Side-chain changes in an antibody against a carboxymuconolactone decarboxylase family protein

The starting design is an antibody Fv that sits across several helices and loops of its target, a carboxymuconolactone decarboxylase family protein from Alphaproteobacteria. Every structure here, and every verdict on whether a mutation strengthens, weakens or maintains binding, comes from computation rather than experiment.

Target sequence: MARYREITLAEMTPDQRRVHDLIVAGRRGRFGGPFQLLIRAPEICEHAAKLGEHLRWGTSLPDRLSELAIVTTAQFWRAQYEWYAHAPLAEKAGVPAAAIEAIRRGDTPSFELKDEALVYRVCTDLFKTRRLSDTTFNEAVTTLGETGLTEVIAIIGYYTLIGNILNVFRVAVPEGTTPPFPE

Starting design: VH: QVQLVQSGAEVKKPGASVKVSCKASGYTFTDYRINWVRQATGQGLEWMGWMLIEYGVTGYAQKFQGRVTMTRNTSISTAYMELSSLRSEDTAVYYCARTKLGTPFDDDSRMDVWGQGTTVTVSS VL: QSVLTQPPSVSAAPGQKVTISCSGSSSLMGKNDVYWYQQLPGTAPKLLIYSNSNRPSGIPDRFSGSKSGTSATLGITGLQTGDEADYYCGTAGGLPFVTTVFGGGTKLTVL

Here is the predicted structure of the unmutated complex.
């Protein structure tokens, strides 16, 4: 059961309404999901919306690698809504469907492409060890550049923040949809 | 029968303003954006901006900032585009086109239904 | 000078196949879906392909779209004289709000 009530447009303060209008005018084109919670702190909501917009549409990464990092992060936190929203985007972006399903189950996915395997390993090593080895770091810089590696790390951190919001407030997937993870 | 029906042709002098209307029918007007796109004779399509009808929020192309104003009247399902300080190079056919709001999964910028066009001629 | 580049014209005989290209920068094409519009002479544009490769209801499957990196392609097979039109690619773009960018257009002649 969710731990929040949706704030209606009529209930929004002027600052909340300003941030709402900014979000719906932006690349997302709609207000909802984690931003229903974040709007309780409108300045945080504004910065999170702008950062997330950049991480989705402004990085040097192909969407395939960005969405792989997002779904891997969503699985680690078992963030139901985050996975629901991004698993279809990962498949559209070219992440193999078998790999997405393996990640969802908590199994180790198989990747033919070296950059996919690397991004997955960066994610999972950070979650397991809170560090990257020199070997993984050097491979990441060689494969992605310093800019690309920084962007992957920022994605992991951002979607950890979003996943924590979603999990603490128990944001559900839409009615009639099967939750991707067991509770 | 989803359609967008625009107002008739206009002839204007340089320095004047023109206001083109776009009446929607057959769908829920407030669920969409209305875009405005123009096309000079023998030229390509040029996007001018959009309005998100439900909230009255607009986004204007930089080229038209300060000269274009987009409004709507939801009670009669009609969108408007007004272009001021007209010049001869503003002579074009002006189209409205709707864009469905995106989903959580995909950004959606498809202009799936277009008005018939409104010819605006600017001559001295 | 469109930020999306299309050939100005293409031609082919009835029954043949043609492709129309659309290219742009990685920040534009690499990050955004591509849309295709058909404009028959004297008419408003009509949506032909959305989200790189999807056809709206009523568009026959001899029209196809694809995108790879900074390049997109509209394919038309079984050309008919009624396909003679201008074809435009478009993408979303822009921050802090969504914008639309069109290619310069390609005139298809069916000979």
């Amino acid at each position: 059961m969710a731990r929040y009530r949706e704030i209606t447009l009529a209930e929004m303060t002027p600052d909340q309404r300003r941030v709402h209008d900014l979000i719906v005018a932006g690349r997302r084109g709609r207000f909802g999901g984690p931003f229903q919670l974040l709007i309780r702190a409108p300045e945080i909501c504004e910065h999170a919306a702008k950062l997330g917009e950049h991480l989705r549409w402004g990085t040097s990464l192909p969407d395939r690698l960005s969405e792989l990092a997002i779904v891997t992060t969503a699985q680690f936190w078992r963030a139901q809504y985050e996975w629901y929203a991004h698993a279809p985007l990962a498949e559209k972006a070219g992440v193999p469907a078998a790999a997405i399903e393996a990640i969802r189950r908590g199994d180790t996915p198989s990747f033919e492409l070296k950059d996919e395997a690397l991004v997955y390993r960066v994610c999972t090593d950070l979650f397991k060890t809170r560090r990257l080895s020199d070997t993984t770091f050097n491979e990441a810089v060689t494969t992605l550049g310093e800019t690309g590696l920084t962007e992957v790390i920022a994605i992991i951190g951002y979607y950890t923040l979003i996943g924590n919001i979603l999990n603490v407030f128990r944001v559900a997937v839409p009615e009639g949809t099967t939750p991707p993870f067991p509770e | 029968q989803v359609q967008l029906v625009q107002s008739g042709a206009e002839v204007k002098k340089p320095g004047a303003s023109v206001k083109v209307s776009c009446k929607a029918s057959g769908y829920t007007f407030t669920d969409y954006r209305i875009n405005w796109v123009r096309q000079a004779t023998g030229q390509g399509l040029e996007w001018m901006g959009w309005m998100l009808i439900e909230y009255g929020v607009t986004g204007y192309a930089q080229k038209f900032q300060g000269r274009v104003t987009m409004t709507r009247n939801t009670s009669i399902s009609t969108a408007y585009m007004e272009l001021s300080s007209l010049r001869s190079e503003d002579t074009a056919v002006y189209y409205c086109a709707r864009t469905k709001l995106g989903t959580p999964f995909d950004d959606d910028s498809r202009m799936d239904v277009w008005g018939q066009g409104t010819t605006v001629t600017v001559s001295s | 000078q469109s930020v999306l580049t299309q050939p100005p014209s293409v031609s082919a005989a009835p029954g043949q196949k043609v492709t129309i290209s659309c290219s742009g920068s990685s920040s534009l094409m690499g990050k955004n879906d591509v849309y295709w519009y058909q404009q028959l002479p004297g008419t408003a544009p009509k949506l032909l392909i959305y989200s790189n490769s999807n056809r709206p209801s009523g568009i026959p499957d001899r029209f196809s779209g694809s995108k790879s990196g900074t390049s997109a392609t509209l394919g038309i097979t079984g050309l008919q004289t009624g396909d003679e039109a201008d074809y435009y690619c478009g993408t979303a773009g822009g921050l802090p709000f969504v914008t639309t960018v069109f290619g310069g257009g390609t005139k298809l002649t069916v000979l």

Residues are numbered sequentially along each chain, not by an antibody scheme, and those marked heavy or light belong to the binder. In CDR-H2, heavy Trp50, Leu52, Tyr55 and Val57 cover a helical patch around target Val24 and Ala25. The target loop that follows presents Arg27 to heavy Asp107, light Asn32 and light Val98. Heavy Phe105 reaches another target helix at Tyr84 and Pro88, while light Lys31 and Asp33 form salt bridges with target Asp63 and Lys92, respectively. Each trial is compared with the parent sequence, meaning the best design up to that point.

What does heavy Thr103Glu/light Val98Glu do to the starting design? The variant ranks far lower and is set aside. In the parent sequence, heavy Thr103 in CDR-H3 only grazes target Arg30, whereas light Val98 in CDR-L3 lies against target Arg27 and shares a backbone-to-backbone hydrogen bond with target Ala25. The variant cannot be placed reliably on the target, so its contacts are unknown, and this trial cannot divide the blame between the two glutamates.

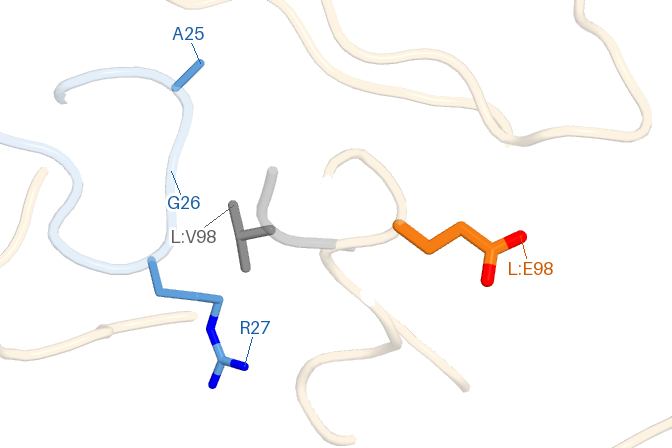
Light Val98Glu is overlaid on the parent sequence's pose, with the old side chain gray, the new one orange, and target Ala25, Gly26 and Arg27 blue. Only one of the repeated predictions is pictured each time, with dashes for its possible hydrogen bonds; a bond that most other predictions lack is treated as absent in the text.

How does light Val98Asp fare alone? It is strongly disfavored by the calculation, and valine stays. Again no dependable binding geometry emerges. An acid might seem a natural partner for target Arg27, but valine probably rests on the hydrocarbon part of that side chain, where a carboxylate would shed water with little compensation. The same reasoning could apply to glutamate at this position.

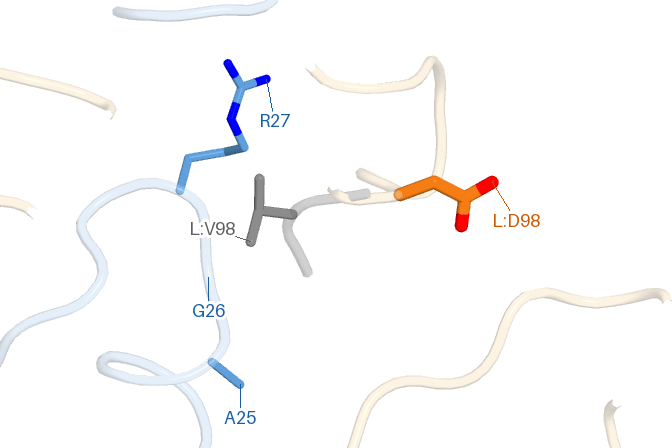
Light Val98Asp is overlaid on the parent sequence's pose beside target Ala25, Gly26 and Arg27.

What follows when heavy Phe105Val removes an aromatic ring from CDR-H3? The rank is essentially unchanged, so the parent sequence stands. Phenylalanine meets both Tyr84 and Pro88 of the target, and valine retains only Pro88. The ring's contact with Tyr84 therefore seems to be worth little.

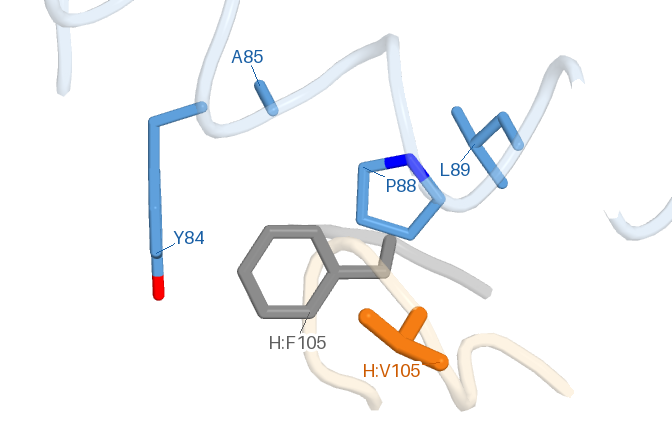
Heavy Phe105Val is shown with target Tyr84, Ala85, Pro88 and Leu89.

What is the effect of trading charge for bulk in CDR-H3 with heavy Asp107Trp? The mutation is computed to be roughly neutral and is not kept. The salt bridge to target Arg27 gives way to an indole lying along target Arg27, Arg28 and Gly29. Meanwhile heavy Phe105 leaves target Pro88, and its backbone gains a hydrogen bond to target Arg56. The new contacts plausibly offset the lost ones.

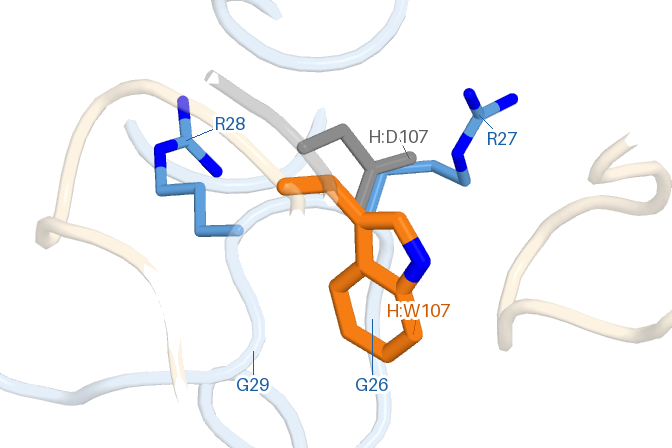
Heavy Asp107Trp appears beside target Gly26, Arg27, Arg28 and Gly29.

How does CDR-L3 respond to light Gly93Leu? The variant underperforms in silico and is dropped. Glycine brushes target Arg27, but leucine finds no lasting partner on the target, and heavy Phe105 loses touch with target Pro88. That loss is tolerated in the previous trial, so contacts alone explain little. The loop may need glycine's small size or backbone freedom.

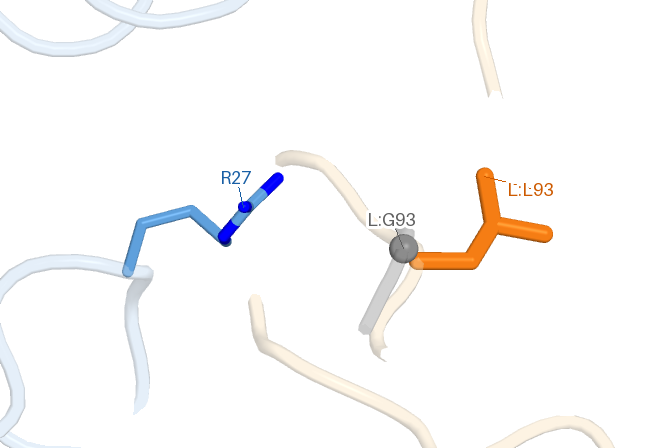
Light Gly93Leu is shown with target Arg27.

Where does heavy Ser109Phe/light Ala92Val, which enlarges a side chain in each CDR3, place the design? It ranks higher and becomes the parent sequence. Heavy Ser109 has no stable target contact, while phenylalanine just reaches target Arg27; light position 92 skims the same arginine before and after. Heavy Asp107 also gains a hydrogen bond to target Trp57. The added nonpolar bulk may steady the loops around Arg27, though neither mutation can be credited separately.

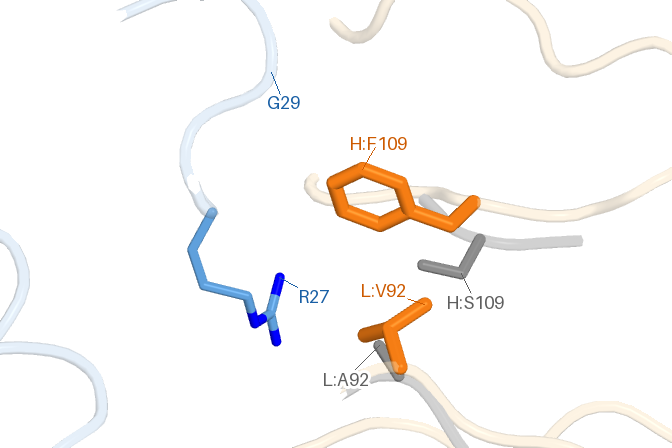
Light Ala92Val and heavy Ser109Phe are drawn with target Arg27 and Gly29.

What comes of exchanging aromatics through heavy Trp50Tyr/Phe105Trp? The pair is expected to reduce affinity and is not carried forward. At heavy position 50, nonpolar contact with target Ala25 becomes a hydrogen bond to that residue's backbone. Heavy Trp105 keeps target Tyr84 but meets Ala85 and Leu89 in place of Pro88, and the backbone of heavy Tyr55 loses a hydrogen bond to target Arg17. Either a loosened CDR-H2 or an oversized ring in CDR-H3 could be responsible.

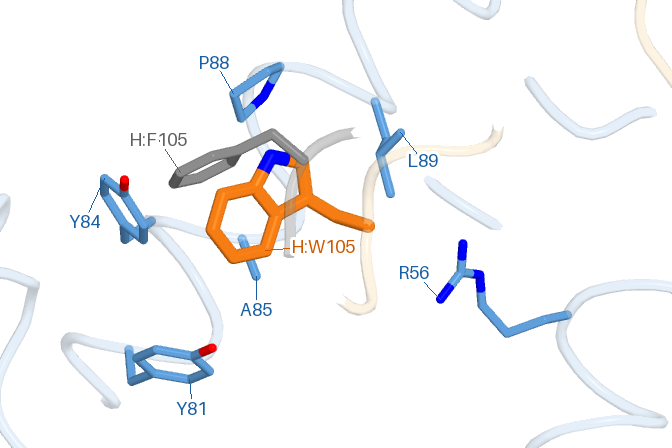
Heavy Phe105Trp is shown among target Arg56, Tyr81, Tyr84, Ala85, Pro88 and Leu89.

How does heavy Val57His in CDR-H2 compare? It is computed to be highly unfavorable, leaving the parent sequence in place. Valine fits against Asp21 and Val24 on the target helix, and with histidine the complex is too uncertain for contacts to be read. A larger, more polar ring probably cannot occupy a space suited to a compact aliphatic group.

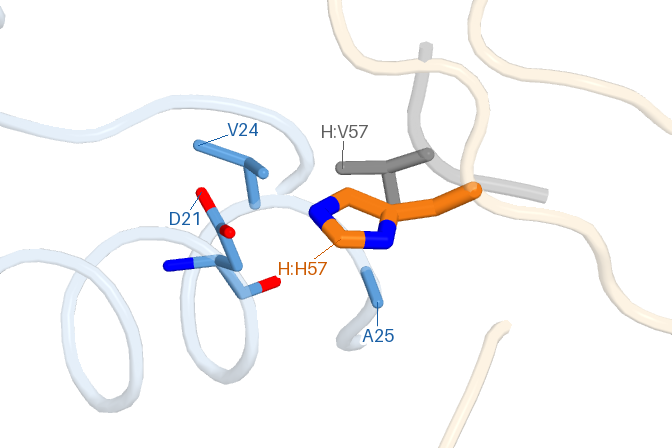
Heavy Val57His appears with target Asp21, Val24 and Ala25.

What about heavy Asp107Arg/light Gly94Asn, a charge reversal in CDR-H3 with a new amide in CDR-L3? The combination ranks lower and is discarded. Heavy Asp107 pairs with target Arg27 and hydrogen bonds to Trp57. Arginine instead rests on target Trp57 and forms a salt bridge with Asp63, but brings its positive charge near target Arg27 and Arg56. Light Asn94 meets Arg27 more fully than glycine does. Elsewhere, CDR-H3 gains contacts with target Arg30, heavy Phe105 shifts from target Pro88 to Leu89, and light Asp33 loses its salt bridge to target Lys92. Repulsion is a plausible cause, although replacing the glycine may also matter.

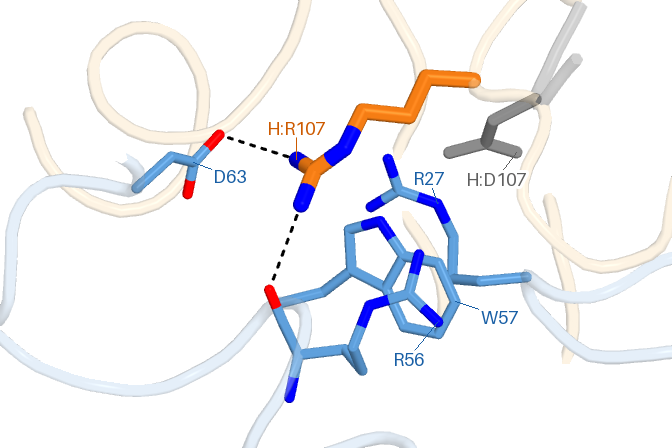
Heavy Asp107Arg is drawn with target Arg27, Arg56, Trp57 and Asp63.

What happens when light Phe97Val shrinks a CDR-L3 side chain? The variant ranks about level with the parent sequence, which is retained. Phenylalanine leans on target Ala25 and valine hardly reaches it, but light Val92 settles more closely against target Arg27. Perhaps these shifts balance, or the ring contributes little in the first place.

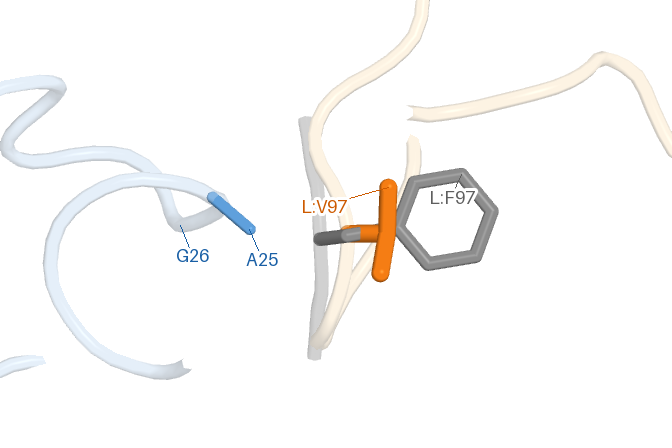
Light Phe97Val is shown beside target Ala25 and Gly26.

How does a small polar side chain do in CDR-H3, as heavy Phe105Asn? It outperforms phenylalanine in silico and joins the parent sequence. Asparagine preserves the contacts with target Tyr84 and Pro88, adds Ala85, and hydrogen bonds to Tyr84. Heavy Pro104 now reaches target Tyr81 and heavy Arg33 bonds to the backbone of target Gly29, although heavy Asp107 loses its bond to target Trp57. Since valine brings no gain here, the benefit probably reflects the amide's hydrogen bonding more than its size.

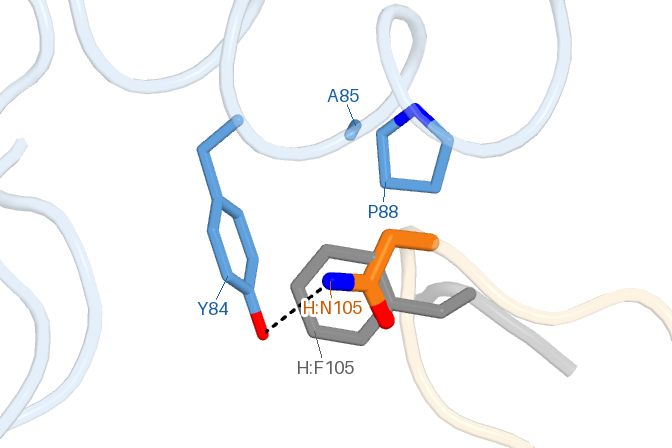
Heavy Phe105Asn appears with target Tyr84, Ala85 and Pro88.

What does the nearby heavy Thr103Gln change? Predicted affinity stays about the same, and threonine remains. Both side chains make only glancing contact with target Arg30. Light Val98 picks up target Gly26, while heavy Arg33 loses a hydrogen bond to the backbone of target Val24. This tolerance, together with the aspartate result, suggests that light Val98Glu drives the first trial's decline, though glutamine does not test a negative charge.

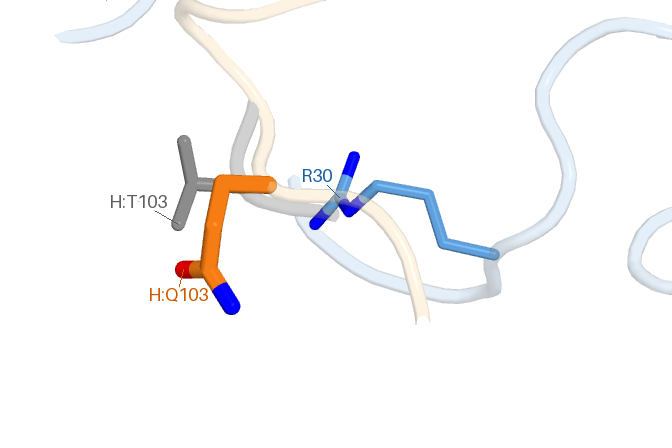
Heavy Thr103Gln is shown with target Arg30.

How does an aromatic side chain, light Val98Tyr, compare with valine? The calculation disfavors it, and it is not adopted. The backbone hydrogen bond with target Ala25 survives, but the contact with target Arg27 disappears. New contacts from heavy Phe109 and light Leu95 to Arg27, and from heavy Val57 to Ala25, evidently do not compensate. Taken with the acidic variants, this suggests a site that prefers a compact nonpolar group.

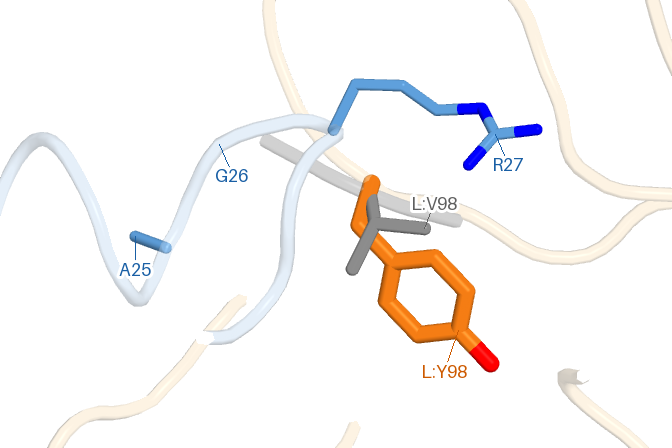
Light Val98Tyr is drawn beside target Ala25, Gly26 and Arg27.

What results from restricting the CDR-H3 backbone with heavy Gly102Pro? The mutation is expected to enhance affinity and is kept. Glycine lies at the fringe of target Arg30, whereas proline sits against target Gly29. Its ring may suit the exposed backbone there, and it may also hold CDR-H3 nearer its bound shape.

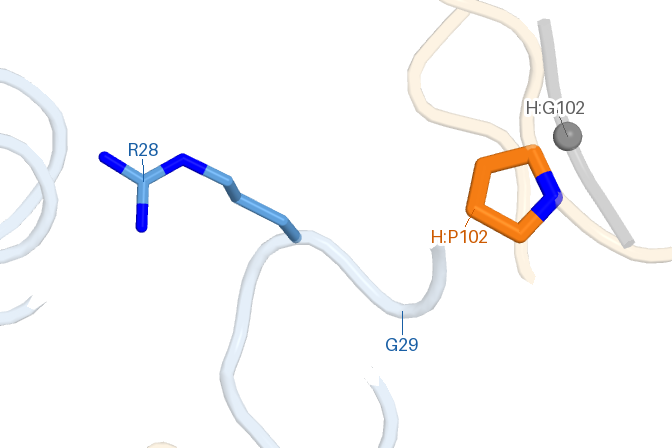
Heavy Gly102Pro appears with target Arg28 and Gly29.

The best design overall carries heavy Gly102Pro/Phe105Asn/Ser109Phe and light Ala92Val. It ranks far higher than the start, and its interface is predicted with confidence.

Final design: VH: QVQLVQSGAEVKKPGASVKVSCKASGYTFTDYRINWVRQATGQGLEWMGWMLIEYGVTGYAQKFQGRVTMTRNTSISTAYMELSSLRSEDTAVYYCARTKLPTPNDDDFRMDVWGQGTTVTVSS VL: QSVLTQPPSVSAAPGQKVTISCSGSSSLMGKNDVYWYQQLPGTAPKLLIYSNSNRPSGIPDRFSGSKSGTSATLGITGLQTGDEADYYCGTVGGLPFVTTVFGGGTKLTVL

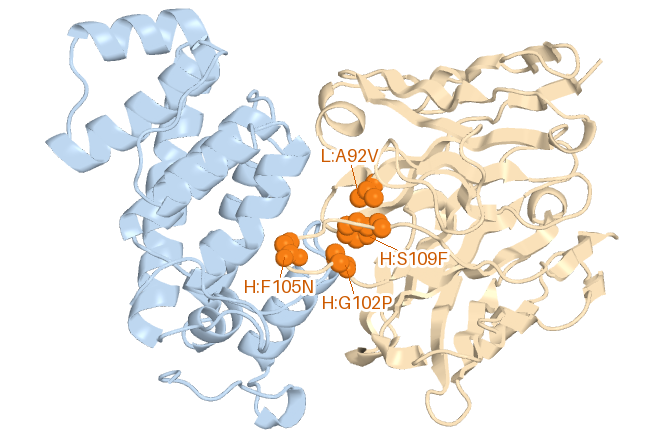
The whole final complex is shown with the target pale blue, the binder pale orange, and side chains that differ from the start as orange spheres.

Against this target, the predictions favor a binder that encloses Arg27 and covers the neighboring Val24 and Ala25 with nonpolar side chains. Heavy Trp50, Leu52, Tyr55 and Val57 supply that cover, while heavy Asp107 and light Asn32, Val92 and Val98 surround the arginine. Compact valines are preferred at heavy 57 and light 98, and heavy Phe109 and light Val92 are favored as a pair. CDR-H3 does best with proline at heavy 102, against target Gly29, and a small hydrogen-bonding amide at heavy 105, against target Tyr84. Light Lys31 and Asp33 provide complementary charges for target Asp63 and Lys92, though no trial mutates them.

The calculations tolerate glutamine at heavy 103, tryptophan at heavy 107 and valine at light 97. They argue against an acid or tyrosine at light 98, histidine at heavy 57 and leucine at light 93. With less certainty, because the mutations come in pairs, they also discourage a positive charge at heavy 107 and tryptophan at heavy 105.